Engineer: The target is the bacterial photosynthetic reaction center cytochrome c subunit: MSRALRHARWYCPLVLATALAVRTVAAVQSTPQPAPPPPAYDQARALSDLQRAIAGKEELPATEVFKNITQLKGATAGRLLRIMDFGYSRGLGVTCTHCHVAGEWERDDKTTKQTARDMSKMMGTINSELLKKIPNLKSTNPAVNCTTCHRGQTRPAQDLPAAGPGRGQEGR

The starting minibinder is: MDKKEAEELMREMEEILQEIKKKAKEYAKSTNPENKEKIKEEIETLEMEFDIIFDQLGKDNDPEVRFLVRMIRELAEKL

Folding the sequences together gives this model.
Amino acid sequence: MSRALRHARWYCPLVLATALAVRTVAAVQSTPQPAPPPPAYDQARALSDLQRAIAGKEELPATEVFKNITQLKGATAGRLLRIMDFGYSRGLGVTCTHCHVAGEWERDDKTTKQTARDMSKMMGTINSELLKKIPNLKSTNPAVNCTTCHRGQTRPAQDLPAAGPGRGQEGR
Amino acid sequence: MDKKEAEELMREMEEILQEIKKKAKEYAKSTNPENKEKIKEEIETLEMEFDIIFDQLGKDNDPEVRFLVRMIRELAEKL
């Protein structure tokens, strides 16, 4: 019996709050109340749900576990998920929904998903071809990743840091 | 990040290095160009995951985490 089932997306609990919320409307109508905000995307829960959904399949090629894989084809399913979390999400300072519709990970609805694919292709070229051609680097295995340029934000920093009390000097 | 999470990531990084070593041997043995390219793609994704985790751990100010990151760095440089 297969349990490699569902992408966890089920609305029921949030819709059912109810019959009681209606009663006191008339007396307070002179102060408008904004609608409650929609439920926030819970990235930790979504990641945990994905980990459970691929349980037992983590070492399979990502192309066998997920659909529509056009980049990162050398990754296993478990490694792909970790790259999505650390590389893309934390590297760009976004949740999965920046690029995906939650629960429908394979769809290409958002242009940011295609942008991320193009960025990954560029990064692969830098790492596999361009950096290897630069002699005399201090690092013996130089590489870039999403955070090298993006530093936890969707737009890479292009401004100089302000000259501060610490003389603006950054140690590495 | 808490110390338990850091230790789990350190074990993952060590596992990645061992997988890279294994894949490198497979690469050297393969004579099929298409198979060599597939193995190269596998190594590239392993290296990407390693680098991402390494950078995240290197931001931690805990001296024990920083010591472990340095040890993993030295291990990786021998590959």

Analyst: All structures and outcomes here come from prediction rather than measurement, so real binding may differ.

Engineer: In the binder's second helix, Gln56 only grazes target Phe86. What does glutamine 56 to tyrosine do?

Analyst: The variant comes out far ahead in the prediction and becomes the template. Tyr56 packs against target Phe86 and Arg90 and hydrogen-bonds to the arginine. Its ring probably covers surface that glutamine leaves open, while still offering a polar tip.

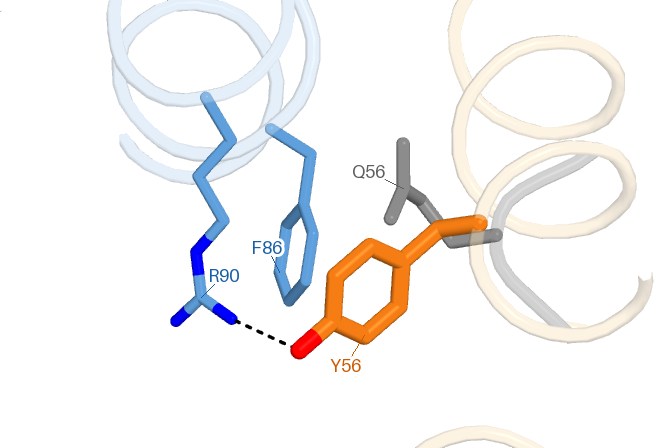
Glutamine 56 to tyrosine beside target Phe86 and Arg90, with the old side chain gray, the new one orange and target residues blue. Each close-up shows one of several predicted models, with close polar atoms joined by dashes; the text counts only contacts that most of the models share.

Engineer: How about leucine 9 to phenylalanine with aspartate 51 to asparagine? Leu9, in the first helix, rests on target Phe86. Asp51 hydrogen-bonds to target Asn145 and forms a salt bridge with Arg172.

Analyst: That ranks worse, so the template stays. Phe9 still meets target Phe86, while Asn51 keeps a backbone hydrogen bond with Asn145 and loses Arg172. The bulkier ring may fit less well, but the two effects can't be separated.

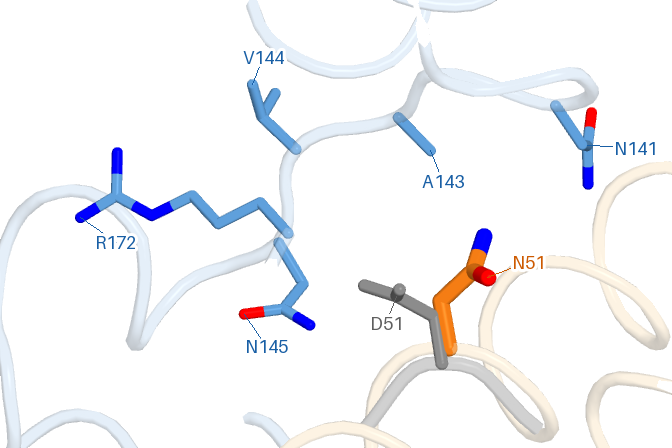
Aspartate 51 to asparagine, with target Asn145 and Arg172.

Engineer: And aspartate 51 to serine, at that same site, with isoleucine 53 to histidine? Ile53 has no lasting contact with the target.

Analyst: This scores above the template, and both mutations carry forward. Ser51 hydrogen-bonds to target Asn145, including through the backbone, and His53 packs against Phe86. Together they seem to outweigh the lost salt bridge.

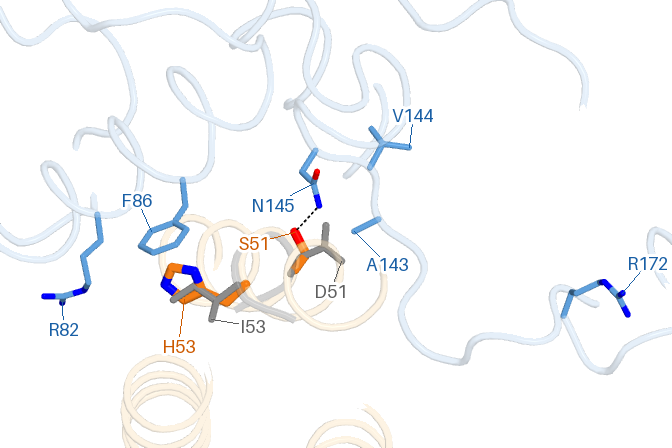
Aspartate 51 to serine and isoleucine 53 to histidine, near target Phe86, Asn145 and Arg172.

Engineer: Take glutamate 12 to isoleucine, glutamate 15 to lysine, glutamate 42 to glutamine and glutamate 47 to lysine. On the target, Glu12 pairs with Arg79 and Arg82, Glu15 brushes Arg79, Glu42 lies against Gly74, and Glu47 hydrogen-bonds to Asn141.

Analyst: Computed binding goes up, making this the template. Ile12 packs on target Arg82, Gln42 stays on Gly74, Lys47 skims Asn141, and Lys15 has no stable partner. Binder Ile52 also reaches target Ile83. Packing may compensate for the lost polar contacts, though no single mutation can take credit.

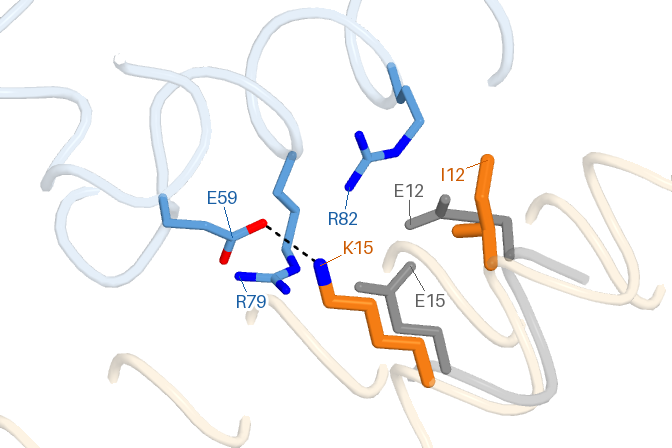
Glutamate 12 to isoleucine and glutamate 15 to lysine, by target Arg79 and Arg82.

Engineer: What about leucine 46 to tryptophan, glutamate 49 to lysine, tyrosine 56 to aspartate and lysine 59 to histidine? Leu46 leans on target Arg79, and Glu49 bridges Arg79 and Arg82 while touching Ile83. Tyr56 holds target Phe86 and Arg90, and Lys59 grazes Thr147.

Analyst: It falls far behind in the prediction and is dropped. No reliable pose emerges, so the new contacts are unknown. Placing lysine between arginines and removing the tyrosine ring are both plausible causes.

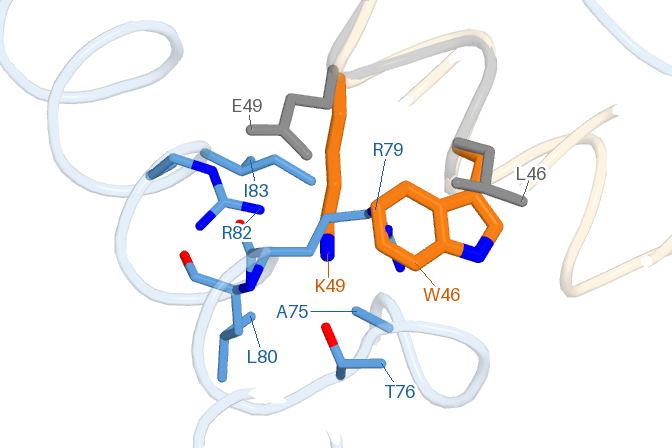
Glutamate 49 to lysine and leucine 46 to tryptophan, overlaid on the template's pose near target Arg79, Arg82 and Ile83.

Engineer: Binder Glu5 touches target Phe86 and pairs with Arg90, while Ser51 bonds to Asn145. How do glutamate 5 to leucine and serine 51 to asparagine fare?

Analyst: They rank about level with the template, which stays. Leu5 keeps the packing on target Phe86, and Asn51 keeps the backbone bond with Asn145. The salt bridge appears dispensable here.

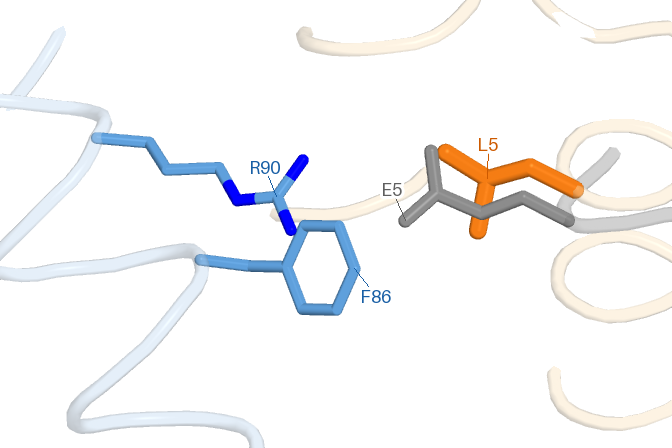
Glutamate 5 to leucine, beside target Phe86 and Arg90.

Engineer: Consider leucine 9 to phenylalanine, lysine 15 to leucine, methionine 48 to isoleucine and isoleucine 52 to leucine. Leu9 meets target Phe86, and Lys15 is free. Met48 packs against target Leu72, Ile83 and Met123, and Ile52 against Ile83, Phe86, Gly87 and Asn145.

Analyst: The variant is inferior by the score and isn't kept. Phe9 and Leu52 retain their partners and Leu15 finds none, but Ile48 misses target Leu72. Binder Glu5 and Ile12 also lose contacts. Methionine's reach may matter, or the ring at 9 may displace the first helix.

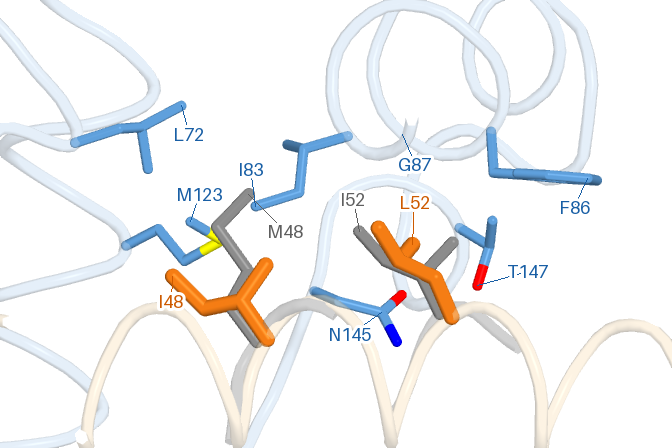
Isoleucine 52 to leucine and methionine 48 to isoleucine, among target Leu72, Ile83, Phe86 and Met123.

Engineer: His53 sits against target Phe86. What happens with histidine 53 to leucine alone?

Analyst: Computed binding goes down sharply, so histidine stays. Leu53 touches target Ile83 as well as Phe86, but the pose shifts. Binder Gln42 and Thr45 lose contacts with the target's loop at Leu72 and Gly74. The added packing may favor a position that fits the rest of the helix poorly.

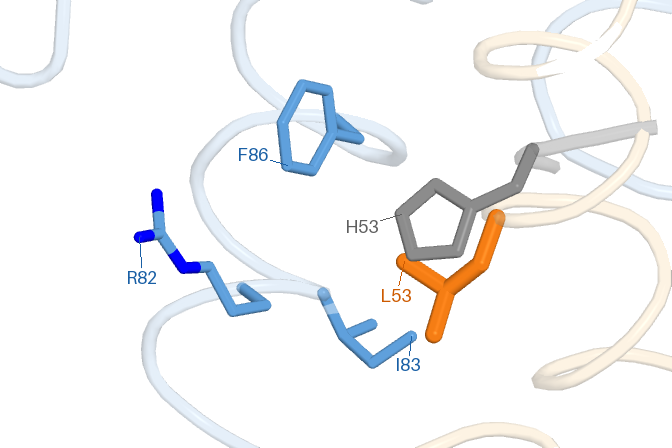
Histidine 53 to leucine, with target Arg82, Ile83 and Phe86.

Engineer: Now lysine 15 to arginine, glutamine 42 to asparagine, serine 51 to tyrosine and tyrosine 56 to valine. Lys15 has no partner; on the target, Gln42 touches Gly74, Ser51 bonds to Asn145, and Tyr56 engages Phe86 and Arg90.

Analyst: This ranks far worse and is set aside. Arg15 remains free, and Asn42 hydrogen-bonds to target Arg79. Tyr51 trades target Asn145 for Ala143, while Val56 keeps only Phe86. Losing the hydrogen bonds at 51 and 56 is a likely cost.

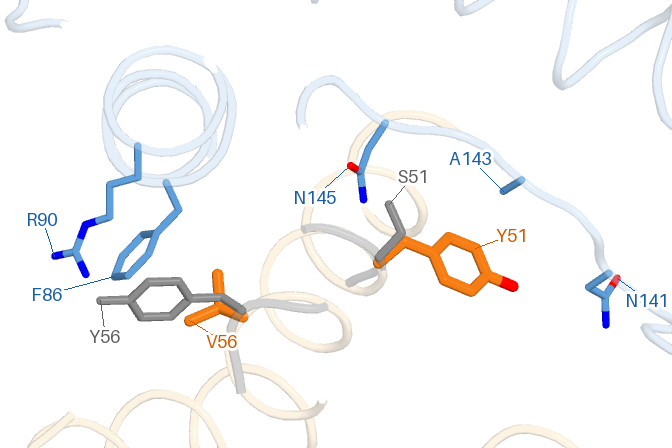
Serine 51 to tyrosine and tyrosine 56 to valine, around target Phe86, Arg90, Ala143 and Asn145.

Engineer: And glutamate 5 to lysine, threonine 45 to alanine, leucine 46 to arginine and lysine 47 to aspartate? Thr45 nestles against target Leu72, Gly74 and Ala75, hydrogen-bonding to the Gly74 backbone. Glu5 contacts target Phe86 and Arg90, Leu46 meets Arg79, and Lys47 brushes Asn141.

Analyst: It scores below the template, which stands. Lys5 disengages, Ala45 loses the hydrogen bond and target Leu72, and Asp47 still just brushes Asn141. Arg46 puts positive charge beside target Arg79. That repulsion and the missing hydroxyl could both contribute.

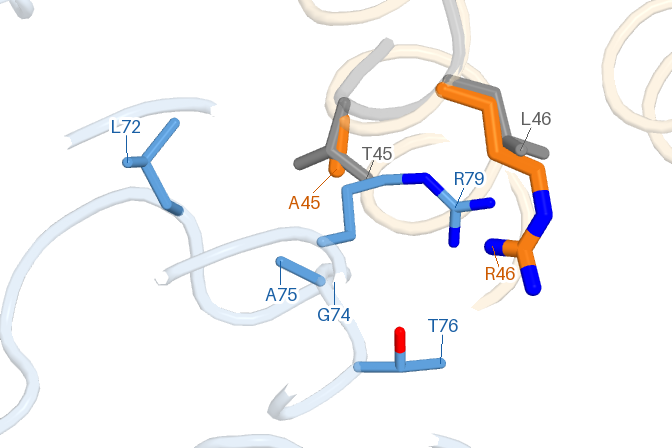
Threonine 45 to alanine and leucine 46 to arginine, near target Leu72, Gly74 and Arg79.

Engineer: What of lysine 15 to histidine, threonine 45 to serine, aspartate 55 to tyrosine and lysine 59 to histidine? Lys15 is unpaired, Thr45 grips the target's Gly74 loop, Asp55 bonds to target Asn145, and Lys59 grazes Thr147.

Analyst: Computed binding is essentially unchanged, and so is the template. Ser45 preserves the bond to target Gly74, Tyr55 packs on Thr147, and neither histidine makes much contact. Binder Tyr56 swaps its bond with target Arg90 for bonds to the Phe86 and Gly91 backbone. Serine's hydroxyl may be enough at 45.

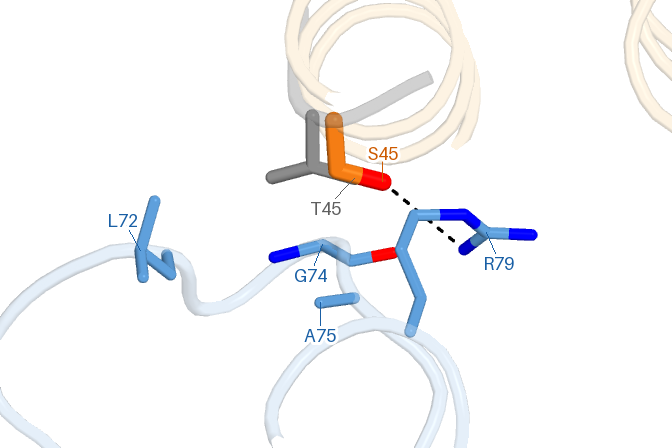
Threonine 45 to serine, with target Leu72, Gly74 and Ala75.

Engineer: Take glutamate 5 to glutamine, lysine 15 to asparagine, glutamate 49 to aspartate and isoleucine 52 to leucine. Lys15 is free; on the target, Glu5 meets Phe86 and Arg90, Glu49 spans Arg79, Arg82 and Ile83, and Ile52 covers the patch around Gly87.

Analyst: That comes out well behind in the prediction and is discarded. The pose moves, Gln5 and Asn15 have no stable contacts, and Leu52 keeps its partners. Asp49 retains the salt bridges but stops packing on target Arg82 and Ile83, so its shorter reach is a suspect.

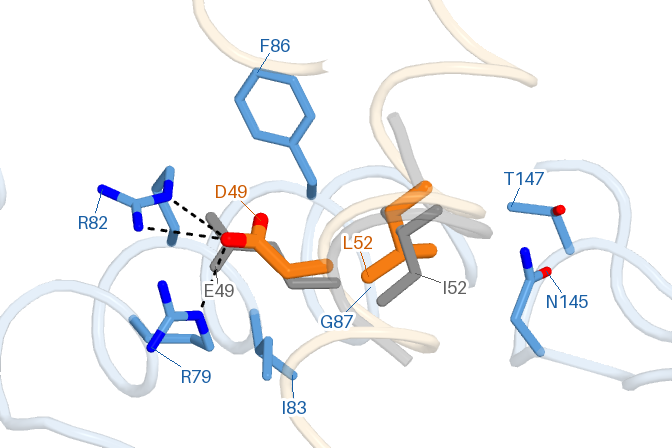
Isoleucine 52 to leucine and glutamate 49 to aspartate, by target Arg79, Arg82, Ile83 and Phe86.

Engineer: How about lysine 25 to glutamate, glutamine 42 to glutamate, threonine 45 to valine and histidine 53 to tyrosine? Lys25 has no target partner, Gln42 and Thr45 lie on the target's Gly74 loop, and His53 meets target Phe86.

Analyst: The template remains, as this variant ranks worse. Glu25 is free, and Glu42 and Tyr53 keep the old contacts. Val45 packs on the loop and target Arg79 but cannot bond to Gly74 through its side chain. That again suggests the hydroxyl matters, without isolating it.

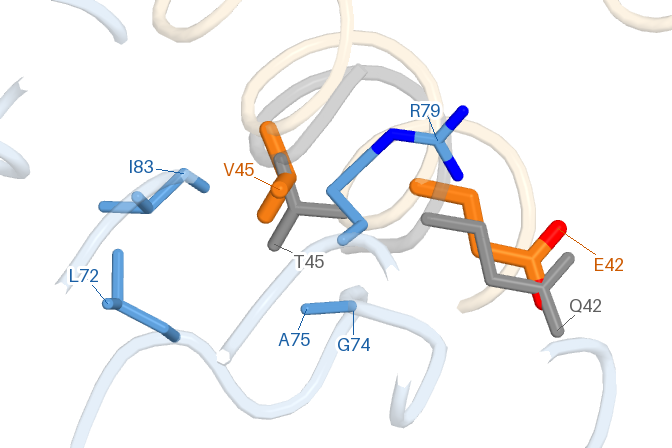
Threonine 45 to valine and glutamine 42 to glutamate, beside target Gly74, Ala75 and Arg79.

Engineer: Glu44 has no regular target contact, and Ile52 covers target Ile83, Phe86, Gly87 and Asn145. What do glutamate 44 to alanine and isoleucine 52 to leucine give?

Analyst: They roughly tie by the score, so neither is kept. Ala44 is unengaged, and Leu52 covers the same patch. Leucine seems tolerated, which points to the accompanying mutations in the earlier variants containing it.

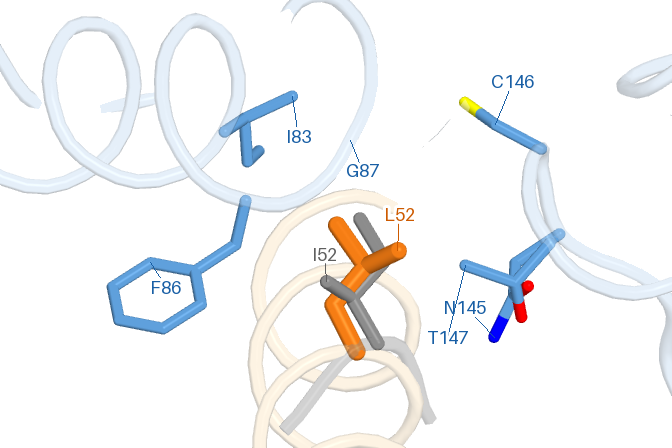
Isoleucine 52 to leucine, among target Ile83, Phe86, Gly87 and Asn145.

Engineer: Consider leucine 9 to asparagine, leucine 46 to phenylalanine, serine 51 to alanine and aspartate 55 to asparagine. The leucines rest on target Phe86 and Arg79 respectively, and Ser51 and Asp55 both bond to target Asn145.

Analyst: The variant scores far below the template and is dropped. Its placement is too uncertain to read contacts from. Lost hydrophobic packing at 9, extra bulk at 46 or altered hydrogen bonding could each be responsible.

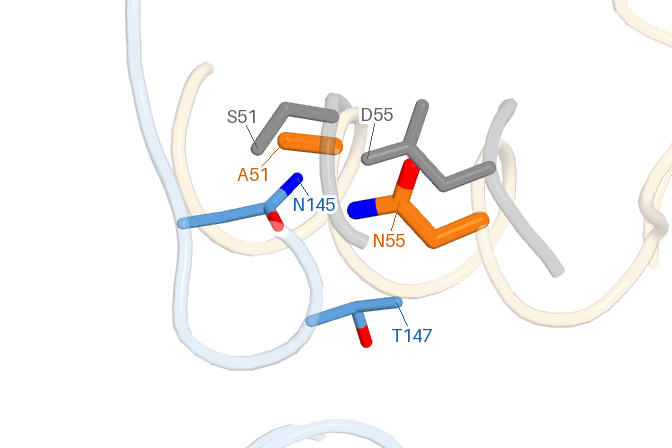
Aspartate 55 to asparagine and serine 51 to alanine, with target Asn145 and Thr147.

Engineer: And glutamate 41 to methionine with glutamate 49 to aspartate? Glu41 skims target Lys73 and Gly74, while Glu49 packs against Arg79, Arg82 and Ile83 and pairs with both arginines.

Analyst: It is markedly inferior by the score, leaving the template in place. Met41 only skims target Gly74. Asp49 keeps its salt bridges but again loses packing on target Arg82. Both variants with this aspartate rank far worse, suggesting glutamate's length matters, though the contact changes here are modest.

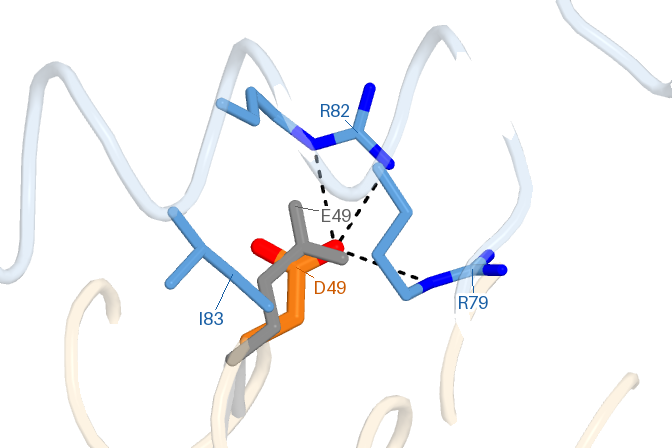
Glutamate 49 to aspartate, near target Arg79, Arg82 and Ile83.

Engineer: Thr45 packs into the target's Leu72 to Ala75 loop and bonds to the Gly74 backbone. What about threonine 45 to aspartate alone?

Analyst: Computed binding goes down steeply, and threonine stays. Asp45 makes no lasting contact, and binder Gln42 and Met48 let go of the loop too. A carboxylate is costly to bury and cannot donate a hydrogen bond as a hydroxyl does, which probably explains this.

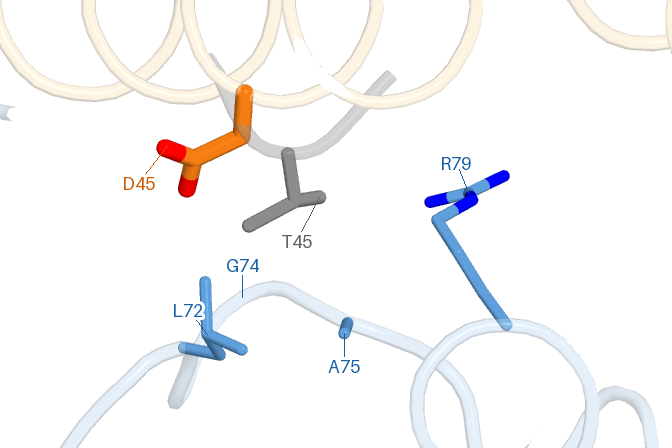
Threonine 45 to aspartate, beside target Leu72, Gly74 and Ala75.

Engineer: Now aspartate 55 to serine, glycine 58 to methionine, alanine 76 to methionine and glutamate 77 to aspartate. Asp55 bonds to target Asn145. Gly58 has no steady partner, nor do Ala76 and Glu77 in the third helix.

Analyst: This ranks better, and the mutations all carry forward. Ser55 bonds to target Asn145 and Thr147, while Met58 stays free. Met76 packs on target Asn141 with a backbone hydrogen bond, and Asp77 bonds to Ser139 and Thr140. Binder Glu44 also pairs with target Lys132, although Lys47 now sits near that like charge. The wider interface plausibly helps, but individual contributions are unresolved.

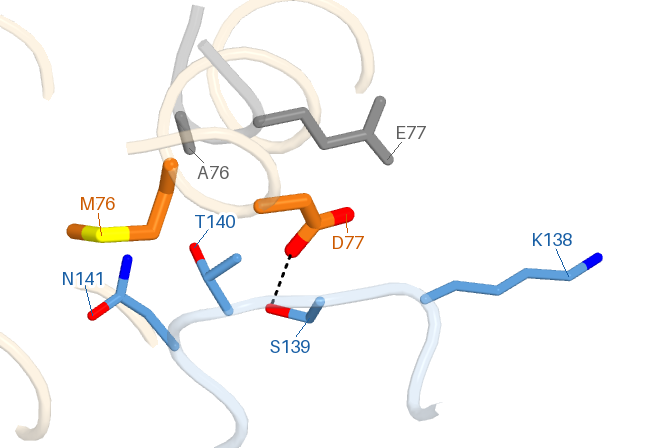
Glutamate 77 to aspartate and alanine 76 to methionine by target Ser139, Thr140 and Asn141, with the preceding binder overlaid on this variant's pose.

Engineer: Which design is best overall?

Analyst: That variant, which ranks far better than the start and has a confidently predicted interface. Its sequence is: MDKKEAEELMRIMEKILQEIKKKAKEYAKSTNPENKEKIKEQIETLKMEFSIHFSYLMKDNDPEVRFLVRMIRELMDKL

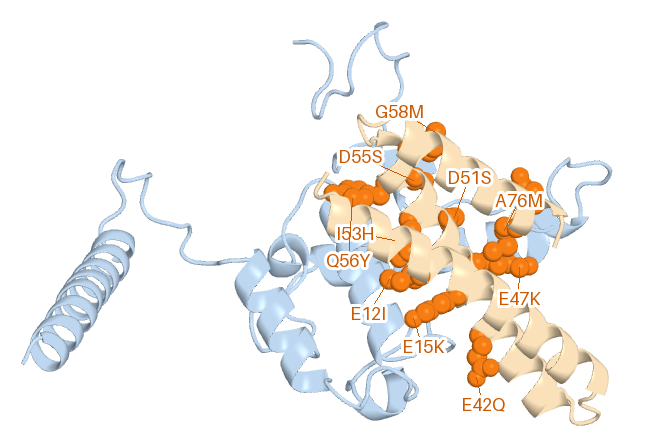
The final complex, with the target pale blue, the binder pale orange and side chains that differ from the start as orange spheres.

Engineer: What does this target want from a binder?

Analyst: The predictions favor an interface carried by the second helix. Target Phe86 is surrounded by binder Leu9, His53, Tyr56 and isoleucine or leucine at 52, with tyrosine's polar ring the clearest single gain. Binder Met48 reaches target Leu72, Ile83 and Met123, while Leu46 and the long, acidic Glu49 meet the Arg79 and Arg82 patch.

The target's loops appear to suit small hydroxyl side chains: threonine or serine at binder 45 for Gly74, and serines at 51 and 55 for Asn145. Binder Met76 and Asp77 may add support along target Ser139 to Asn141.

The predictions argue most directly against aspartate at binder 45 and leucine at 53. Less certainly, since these come with other mutations, they disfavor shortening Glu49, positive charge at 46 or 49, replacing Leu9, and losing the ring at 56.